Scientist: The target is an HTH lysR-type domain-containing protein from a Planctomycetaceae bacterium.

Target sequence: MPSRLQSPVITARAKVWLEANGEYVFGLGIGNILKAVDQEGSIKAAAEVVGKSYRHIWTRIKETERALGLSLVETTVGGHQPRRSELTREAQALVRKFDRLHRRVHQLVEKESSSMLRAIGDSRETTAP

Starting minibinder sequence: MSLEARLYELARERLRKLLKKQGAPLTVVVEVFLRIGDRYYFFFFVFDENGNVRVYTAEYDDNGTLLRFQ

Backbone model:
């Protein structure tokens, strides 16, 4: 290895998710799907926005509902009226709380990464001959 | 598969087995990855239903050797 030092590579990222009995049940991906459903009013339109098939999105939602034991999306079927899909109150709360947690974790990681880079710089200065 | 992705899966599996053994029914997991030069760090913050947190750390070198898990 060359004796000349280059700035160290520092990469920081974070992931946040929920587990039940050690298994993944809810995270950023399903959170984004639910937000798209809330914004678009249908699972089909949400699938287009997130760039996935309708069946993929529907399956992800149903798997998550089963894993949490909660209803997250309700779809109305009223004769001649178009289908509409809405988030339950539980899903709205979960999405809001998860978004807040995710944002705060990422802000913390960004802040601490910058602090670590400064600490490395300071240590190199104090060890100069 | 990148070294980072492979090491993540190894660290994640170690954690999963540990958490299943402890019987934690619902948790929030925050994983923070940090790479500094040739060192790969995975920090897992595991919050239980009571708000208690446990922190698990996995450290690997650039050959994929586990240096520490606690």
């Amino acid at each position: 290895m060359p004796s000349r030092l280059q700035s160290p590579v520092i990469t920081a990222r974070a992931k946040v998710w929920l587990e039940a009995n050690g298994e993944y049940v809810f995270g950023l991906g399903i959170g984004n799907i639910l937000k798209a459903v809330d914004q678009e009013g249908s699972i089909k339109a949400a699938a287009e926005v997130v760039g996935k098939s309708y069946r993929h999105i529907w399956t992800r939602i149903k798997e998550t509902e089963r894993a949490l034991g909660l209803s997250l999306v309700e779809t109305t079927v009223g004769g001649h009226q178009p289908r509409r899909s809405e988030l339950t109150r539980e899903a709205q709360a979960l999405v809001r709380k998860f978004d807040r947690l995710h944002r705060r974790v990422h802000q913390l990681v960004e802040k601490e990464s910058s602090s670590m880079l400064r600490a490395i710089g300071d240590s190199r200065e104090t060890t100069a001959p | 598969m990148s070294l980072e992705a492979r090491l993540y899966e190894l660290a994640r599996e170690r954690l999963r087995k540990l958490l299943k053994k402890q019987g934690a029914p619902l948790t929030v997991v925050v994983e923070v990855f940090l790479r500094i030069g040739d060192r790969y760090y995975f920090f897992f913050f595991v919050f239980d239903e009571n708000g208690n947190v446990r922190v698990y750390t996995a450290e690997y070198d650039d050959n994929g050797t586990l240096l520490r898990f606690q």

Colleague: All structures and binding changes here are computational predictions, not experimental observations.

Scientist: The first trial is E31Q, in the binder's first strand. The glutamate makes a backbone hydrogen bond with target K15 and rests against target W17. What happens?

Colleague: Computed binding goes up, so this becomes the reference, the design that later mutations build on and are compared with. Glutamine keeps both contacts, while binder V32 loosens against target V109. The contacts don't explain the gain.

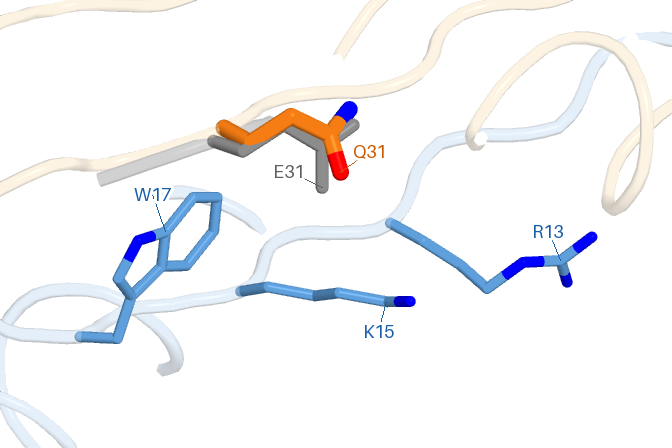
E31Q, with the old side chain in gray, the new one in orange, and target R13, K15 and W17 in blue. In every panel, a dashed line is a polar contact in that particular model; a bond that most other predictions lack is treated as absent in the text.

Scientist: Further along that strand, binder R35 lies against target V9 and pairs its backbone with target T11. What does R35H do?

Colleague: Computed binding holds about level, and the reference keeps arginine. Histidine retains the backbone bond but gives up V9, suggesting that this side-chain contact contributes little.

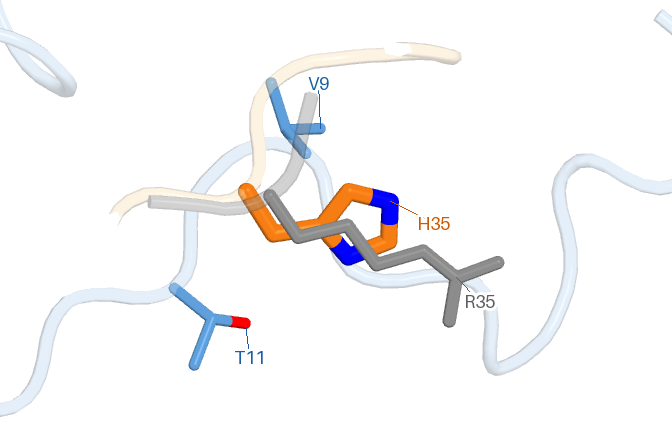
R35H beside target V9 and T11.

Scientist: And V32P? This first-strand valine only brushes target R13, A14 and V109.

Colleague: Computed binding goes down sharply, so valine stays. The model cannot place this variant reliably on the target. Proline lacks an amide hydrogen and restricts the backbone, so it probably distorts the strand whose neighboring residues pair with the target.

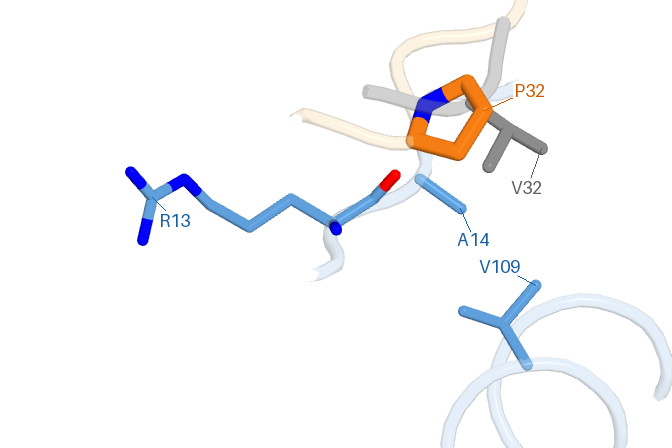
V32P laid onto the earlier design's pose, with target R13, A14 and V109.

Scientist: In the binder's second strand, F44 leans on target W17. How does F44N fare?

Colleague: It takes computed binding down and is dropped. Asparagine makes no lasting contact with the target, and the salt bridge between binder R12 and target E19 disappears too. A small polar amide is probably a poor substitute for an aromatic ring against tryptophan's broad surface.

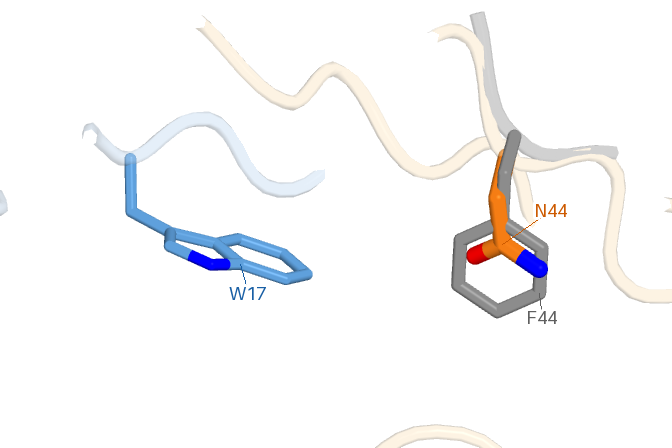
F44N next to target W17.

Scientist: Binder G37 sits in a loop, its backbone hydrogen-bonded to that of target V9. What about G37I?

Colleague: Computed binding goes a long way down, and glycine is kept. No dependable bound arrangement emerges. Glycine allows backbone angles that a branched residue resists, so isoleucine may bend the loop out of position or simply not fit.

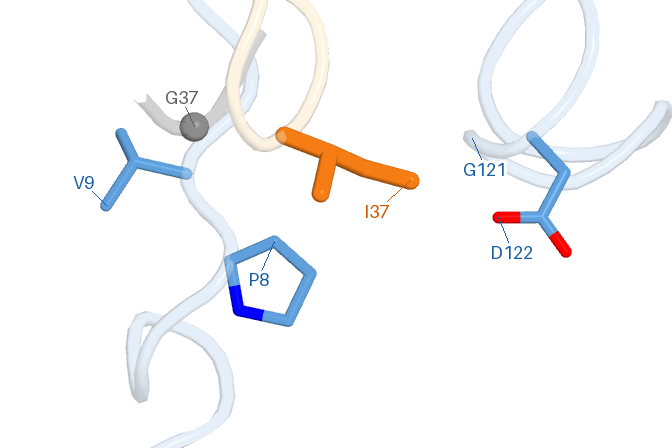
G37I with target P8, V9, G121 and D122.

Scientist: V28A/R35N changes two first-strand residues. Binder V28 touches target L18, while R35 has its contacts with target V9 and T11. What is the result?

Colleague: Computed binding goes down, and neither is carried forward. Alanine only grazes target W17, L18 and L101. Asparagine keeps the T11 backbone bond without touching V9, and binder F33 stops resting on T11. Since histidine is tolerated at 35, I suspect the lost hydrophobic bulk at 28, but this trial cannot separate the two.

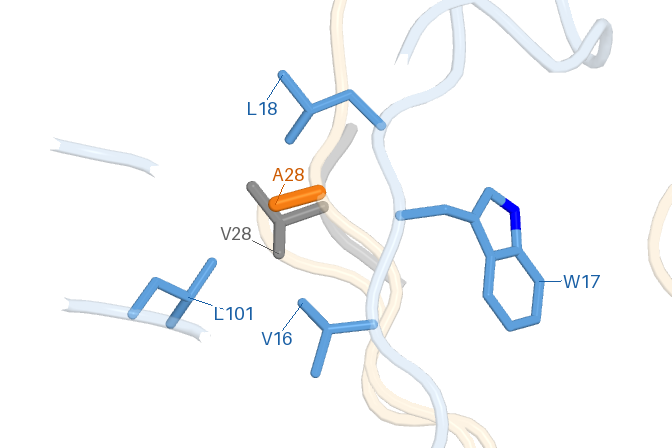
V28A among target V16, W17, L18 and L101.

Scientist: Next is A24T/L26I. Binder A24, in a loop, bonds backbone to backbone with target N21, and L26, in the first strand, contacts target A20.

Colleague: With this pair computed binding goes down, leaving the reference unchanged. Isoleucine still meets A20, but threonine loses the hydrogen bond and hardly reaches N21. Both new residues branch close to the backbone, which might strain the entry into the strand, though either could be responsible.

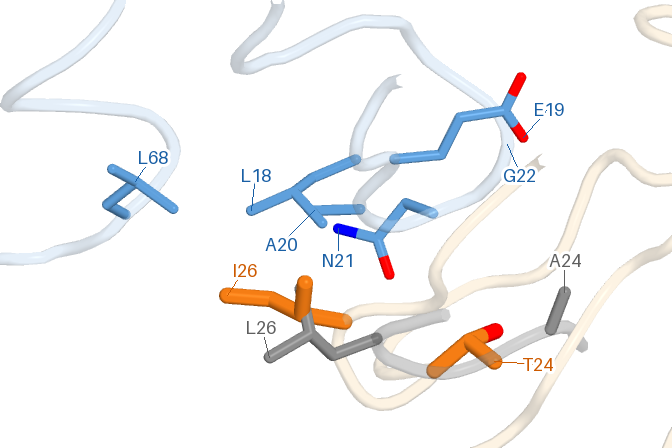
A24T/L26I with target L18, E19, A20, N21, G22 and L68.

Scientist: What of R12K/A24V? Binder R12, on the first helix, lies against target W17 and forms a salt bridge with target E19. A24 has that backbone bond to target N21.

Colleague: Computed binding goes down here too, and the pair is set aside. Valine preserves the backbone bond and binder V32 regains target V109, but lysine has no stable target contact. Positive charge alone may not replace arginine's flat guanidinium group, which can stack and hydrogen-bond at once. A cost from valine remains possible.

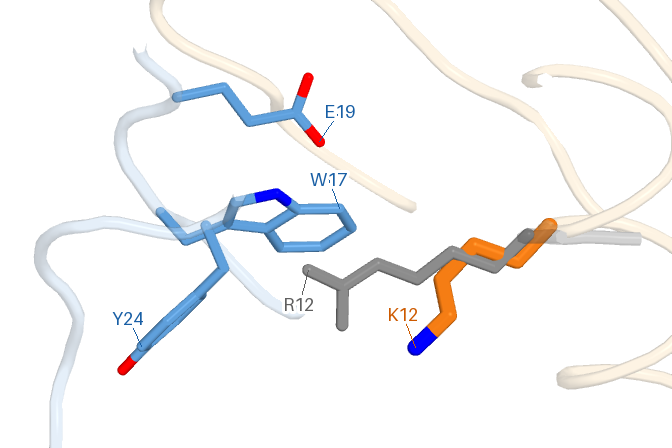
R12K with target W17, E19 and Y24.

Scientist: Then V29I/F33H, both in the first strand. V29 pairs with the backbone of target W17 and touches W17 and E19. F33 pairs with target R13 and rests on target T11.

Colleague: Computed binding goes down steeply, and both are discarded. The predicted placement is too uncertain to read contacts from. Isoleucine might crowd the area around W17, or the more polar histidine might cover T11 poorly, but neither is tested alone.

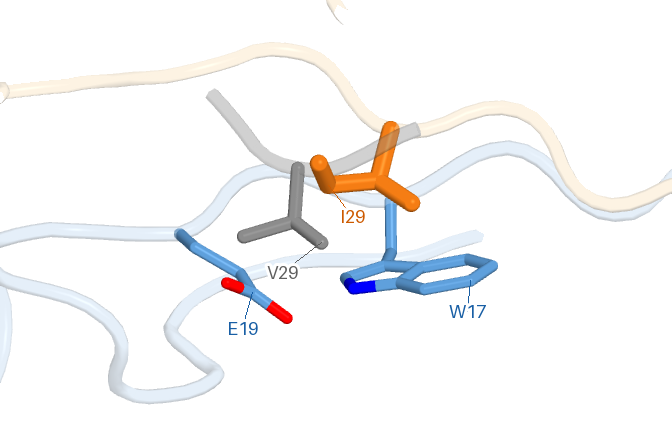
V29I near target W17 and E19.

Scientist: On the same strand, binder V30 nestles against target V16 and V105. What does V30I give?

Colleague: Computed binding goes up, and V30I joins E31Q in the reference. Isoleucine touches the same two valines, one on a target strand and one on a helix. Its extra carbon probably fills the hydrophobic space between them more completely.

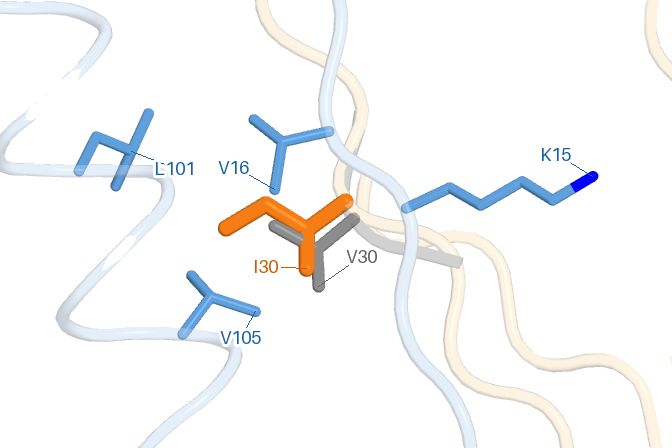
V30I with target K15, V16, L101 and V105.

Scientist: Binder T27, also in the first strand, shares a backbone hydrogen bond with target E19. How about T27Y?

Colleague: That sends computed binding far down, so threonine remains. The backbone bond survives, and the only loss is a distant contact between binder E4 and target R13. The bulky ring may fit poorly, but the contacts don't account for so large a drop.

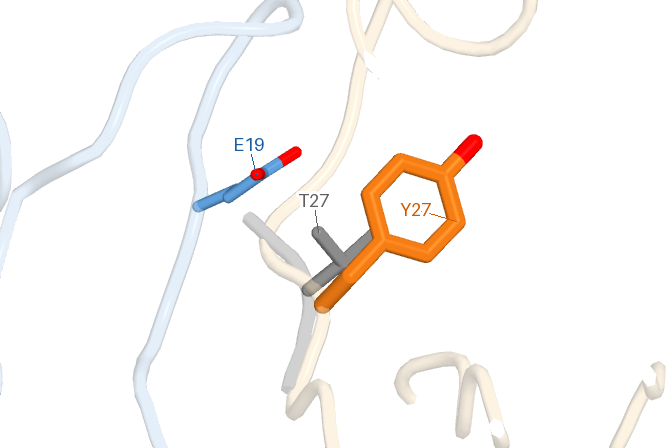
T27Y beside target E19.

Scientist: Now R12Q by itself, replacing the helix arginine that touches target W17 and bridges to target E19.

Colleague: Computed binding goes down heavily, and arginine is retained. Glutamine still meets W17 but cannot form the salt bridge. Binder E4 also loses its contact with target R13, and binder R16 its bridge to target E23. Touching W17 seems insufficient here, perhaps because a longer side chain helps seat the whole helix.

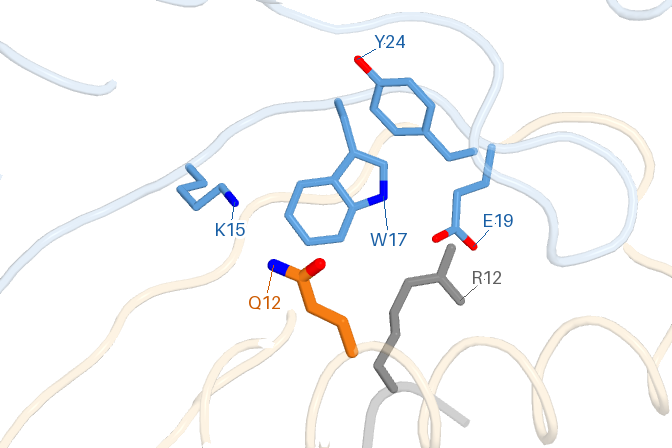
R12Q with target K15, W17, E19 and Y24.

Scientist: Y8E/L19E puts two glutamates on that helix. Binder Y8 lies against target K15, while binder L19 only skims target E19 and G22. What follows?

Colleague: Computed binding goes up, and both enter the reference. Binder E8 forms a salt bridge with target K15. Meanwhile binder E19 sits near the equally negative target E19, binder R12 is now close to the positive K15, and binder E4 loses its packing against target R13. The new bridge plausibly outweighs those costs, although neither mutation can be credited separately.

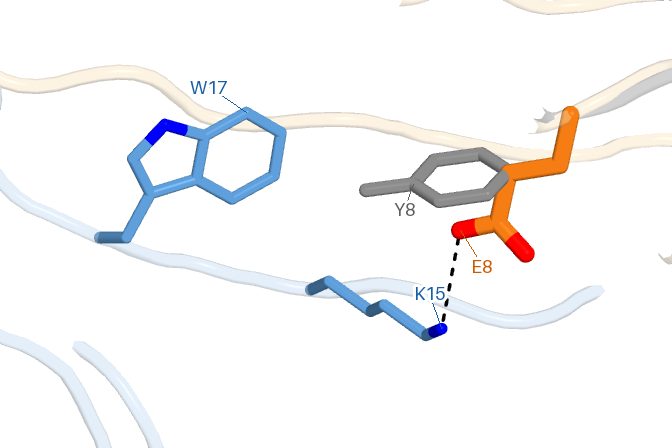
Y8E alongside target K15 and W17.

Scientist: In this reference, binder R12 still rests on target W17 and is near target K15, without its earlier bridge to target E19. What does R12Y do?

Colleague: Computed binding is essentially unchanged, so arginine stays. Tyrosine covers W17 and hydrogen-bonds to target E19, and the two E19 side chains are no longer close. Like arginine, it offers a large flat group with a polar end, which may be what lysine and glutamine lack. Those were tried in earlier references, however.

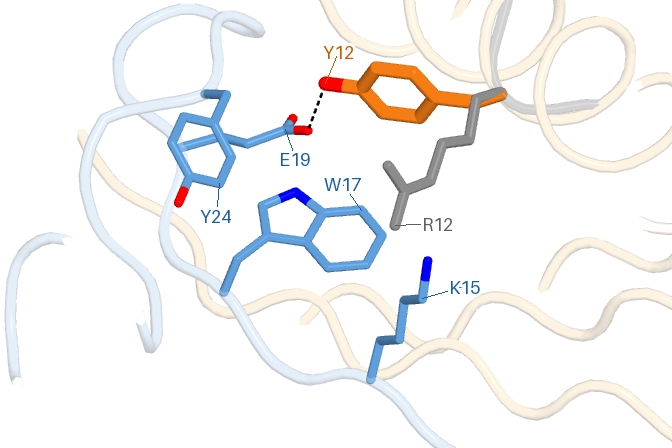
R12Y with target K15, W17, E19 and Y24.

Scientist: Back in the first strand, V32 has only glancing contact with target R13, A14 and V109. What about V32F?

Colleague: Computed binding stays about where it is, and the reference keeps valine. Phenylalanine settles against target A14, V105 and V109 with no evident benefit. Taken with the proline result, this suggests that strand geometry matters more here than side-chain size.

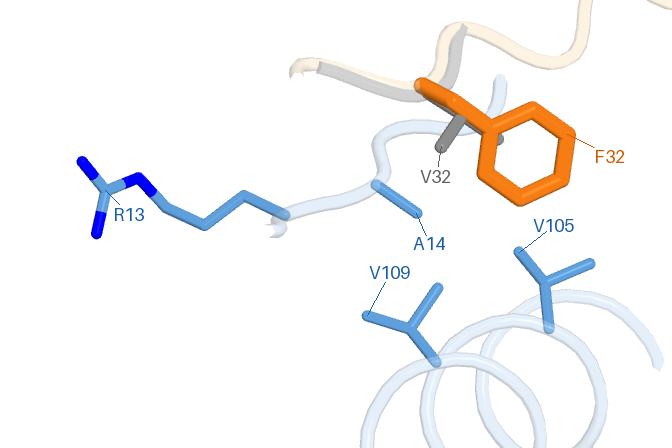
V32F among target R13, A14, V105 and V109.

Scientist: Binder L15, on the first helix, just grazes target W17. How does L15F turn out?

Colleague: There is no real change in computed binding, so it is not adopted. The ring lies against target E19, binder R16 switches its salt bridge from target E23 to target E19, and the close approach of the two E19 residues disappears. It looks like an even exchange of interactions.

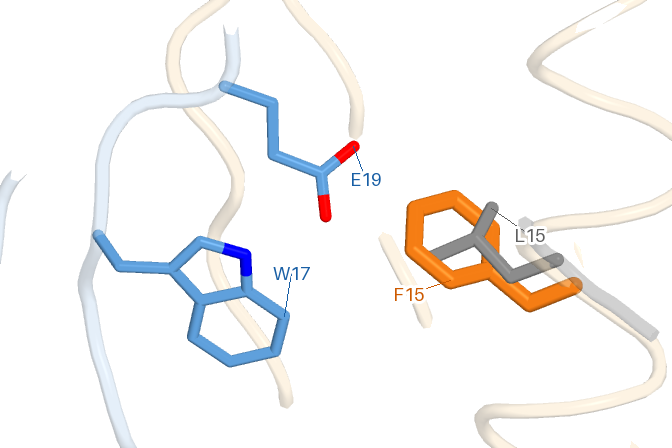
L15F near target W17 and E19.

Scientist: Which design comes out best overall?

Colleague: The one carrying Y8E/L19E/V30I/E31Q. Its computed binding is far above that of the starting design, and its interface is predicted with confidence.

Final sequence: MSLEARLEELARERLRKLEKKQGAPLTVVIQVFLRIGDRYYFFFFVFDENGNVRVYTAEYDDNGTLLRFQ

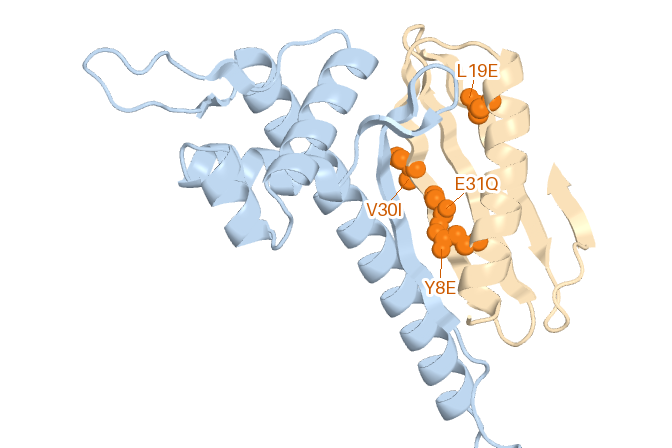
The final complex, with the target in pale blue, the binder in pale orange, and side chains that differ from the start as orange spheres.

Scientist: So what does this target want from a binder?

Colleague: The predictions favor a strand that pairs with the target's own. Binder positions 27, 29, 31, 33 and 35 make backbone bonds to target E19, W17, K15, R13 and T11, flanked by loop residues A24 and G37 bonding to target N21 and V9. Hydrophobic side chains support that pairing, with valine at 28 against target L18 and isoleucine preferred at 30 against target V16 and V105.

Target W17 is surrounded by binder V29, Q31, the aromatic F44 and position 12, where a long, flat, polar-tipped arginine or tyrosine fits. The binder's helix supplies complementary charges, with E4 and E8 facing target R13 and K15, and R16 and K20 facing target E23.

The predictions argue most strongly against proline at 32, isoleucine at 37, tyrosine at 27, glutamine at 12 and the V29I/F33H pair, and also against a small polar residue at 44. Phenylalanine at 15 or 32 is tolerated, but its added contact does not raise computed binding.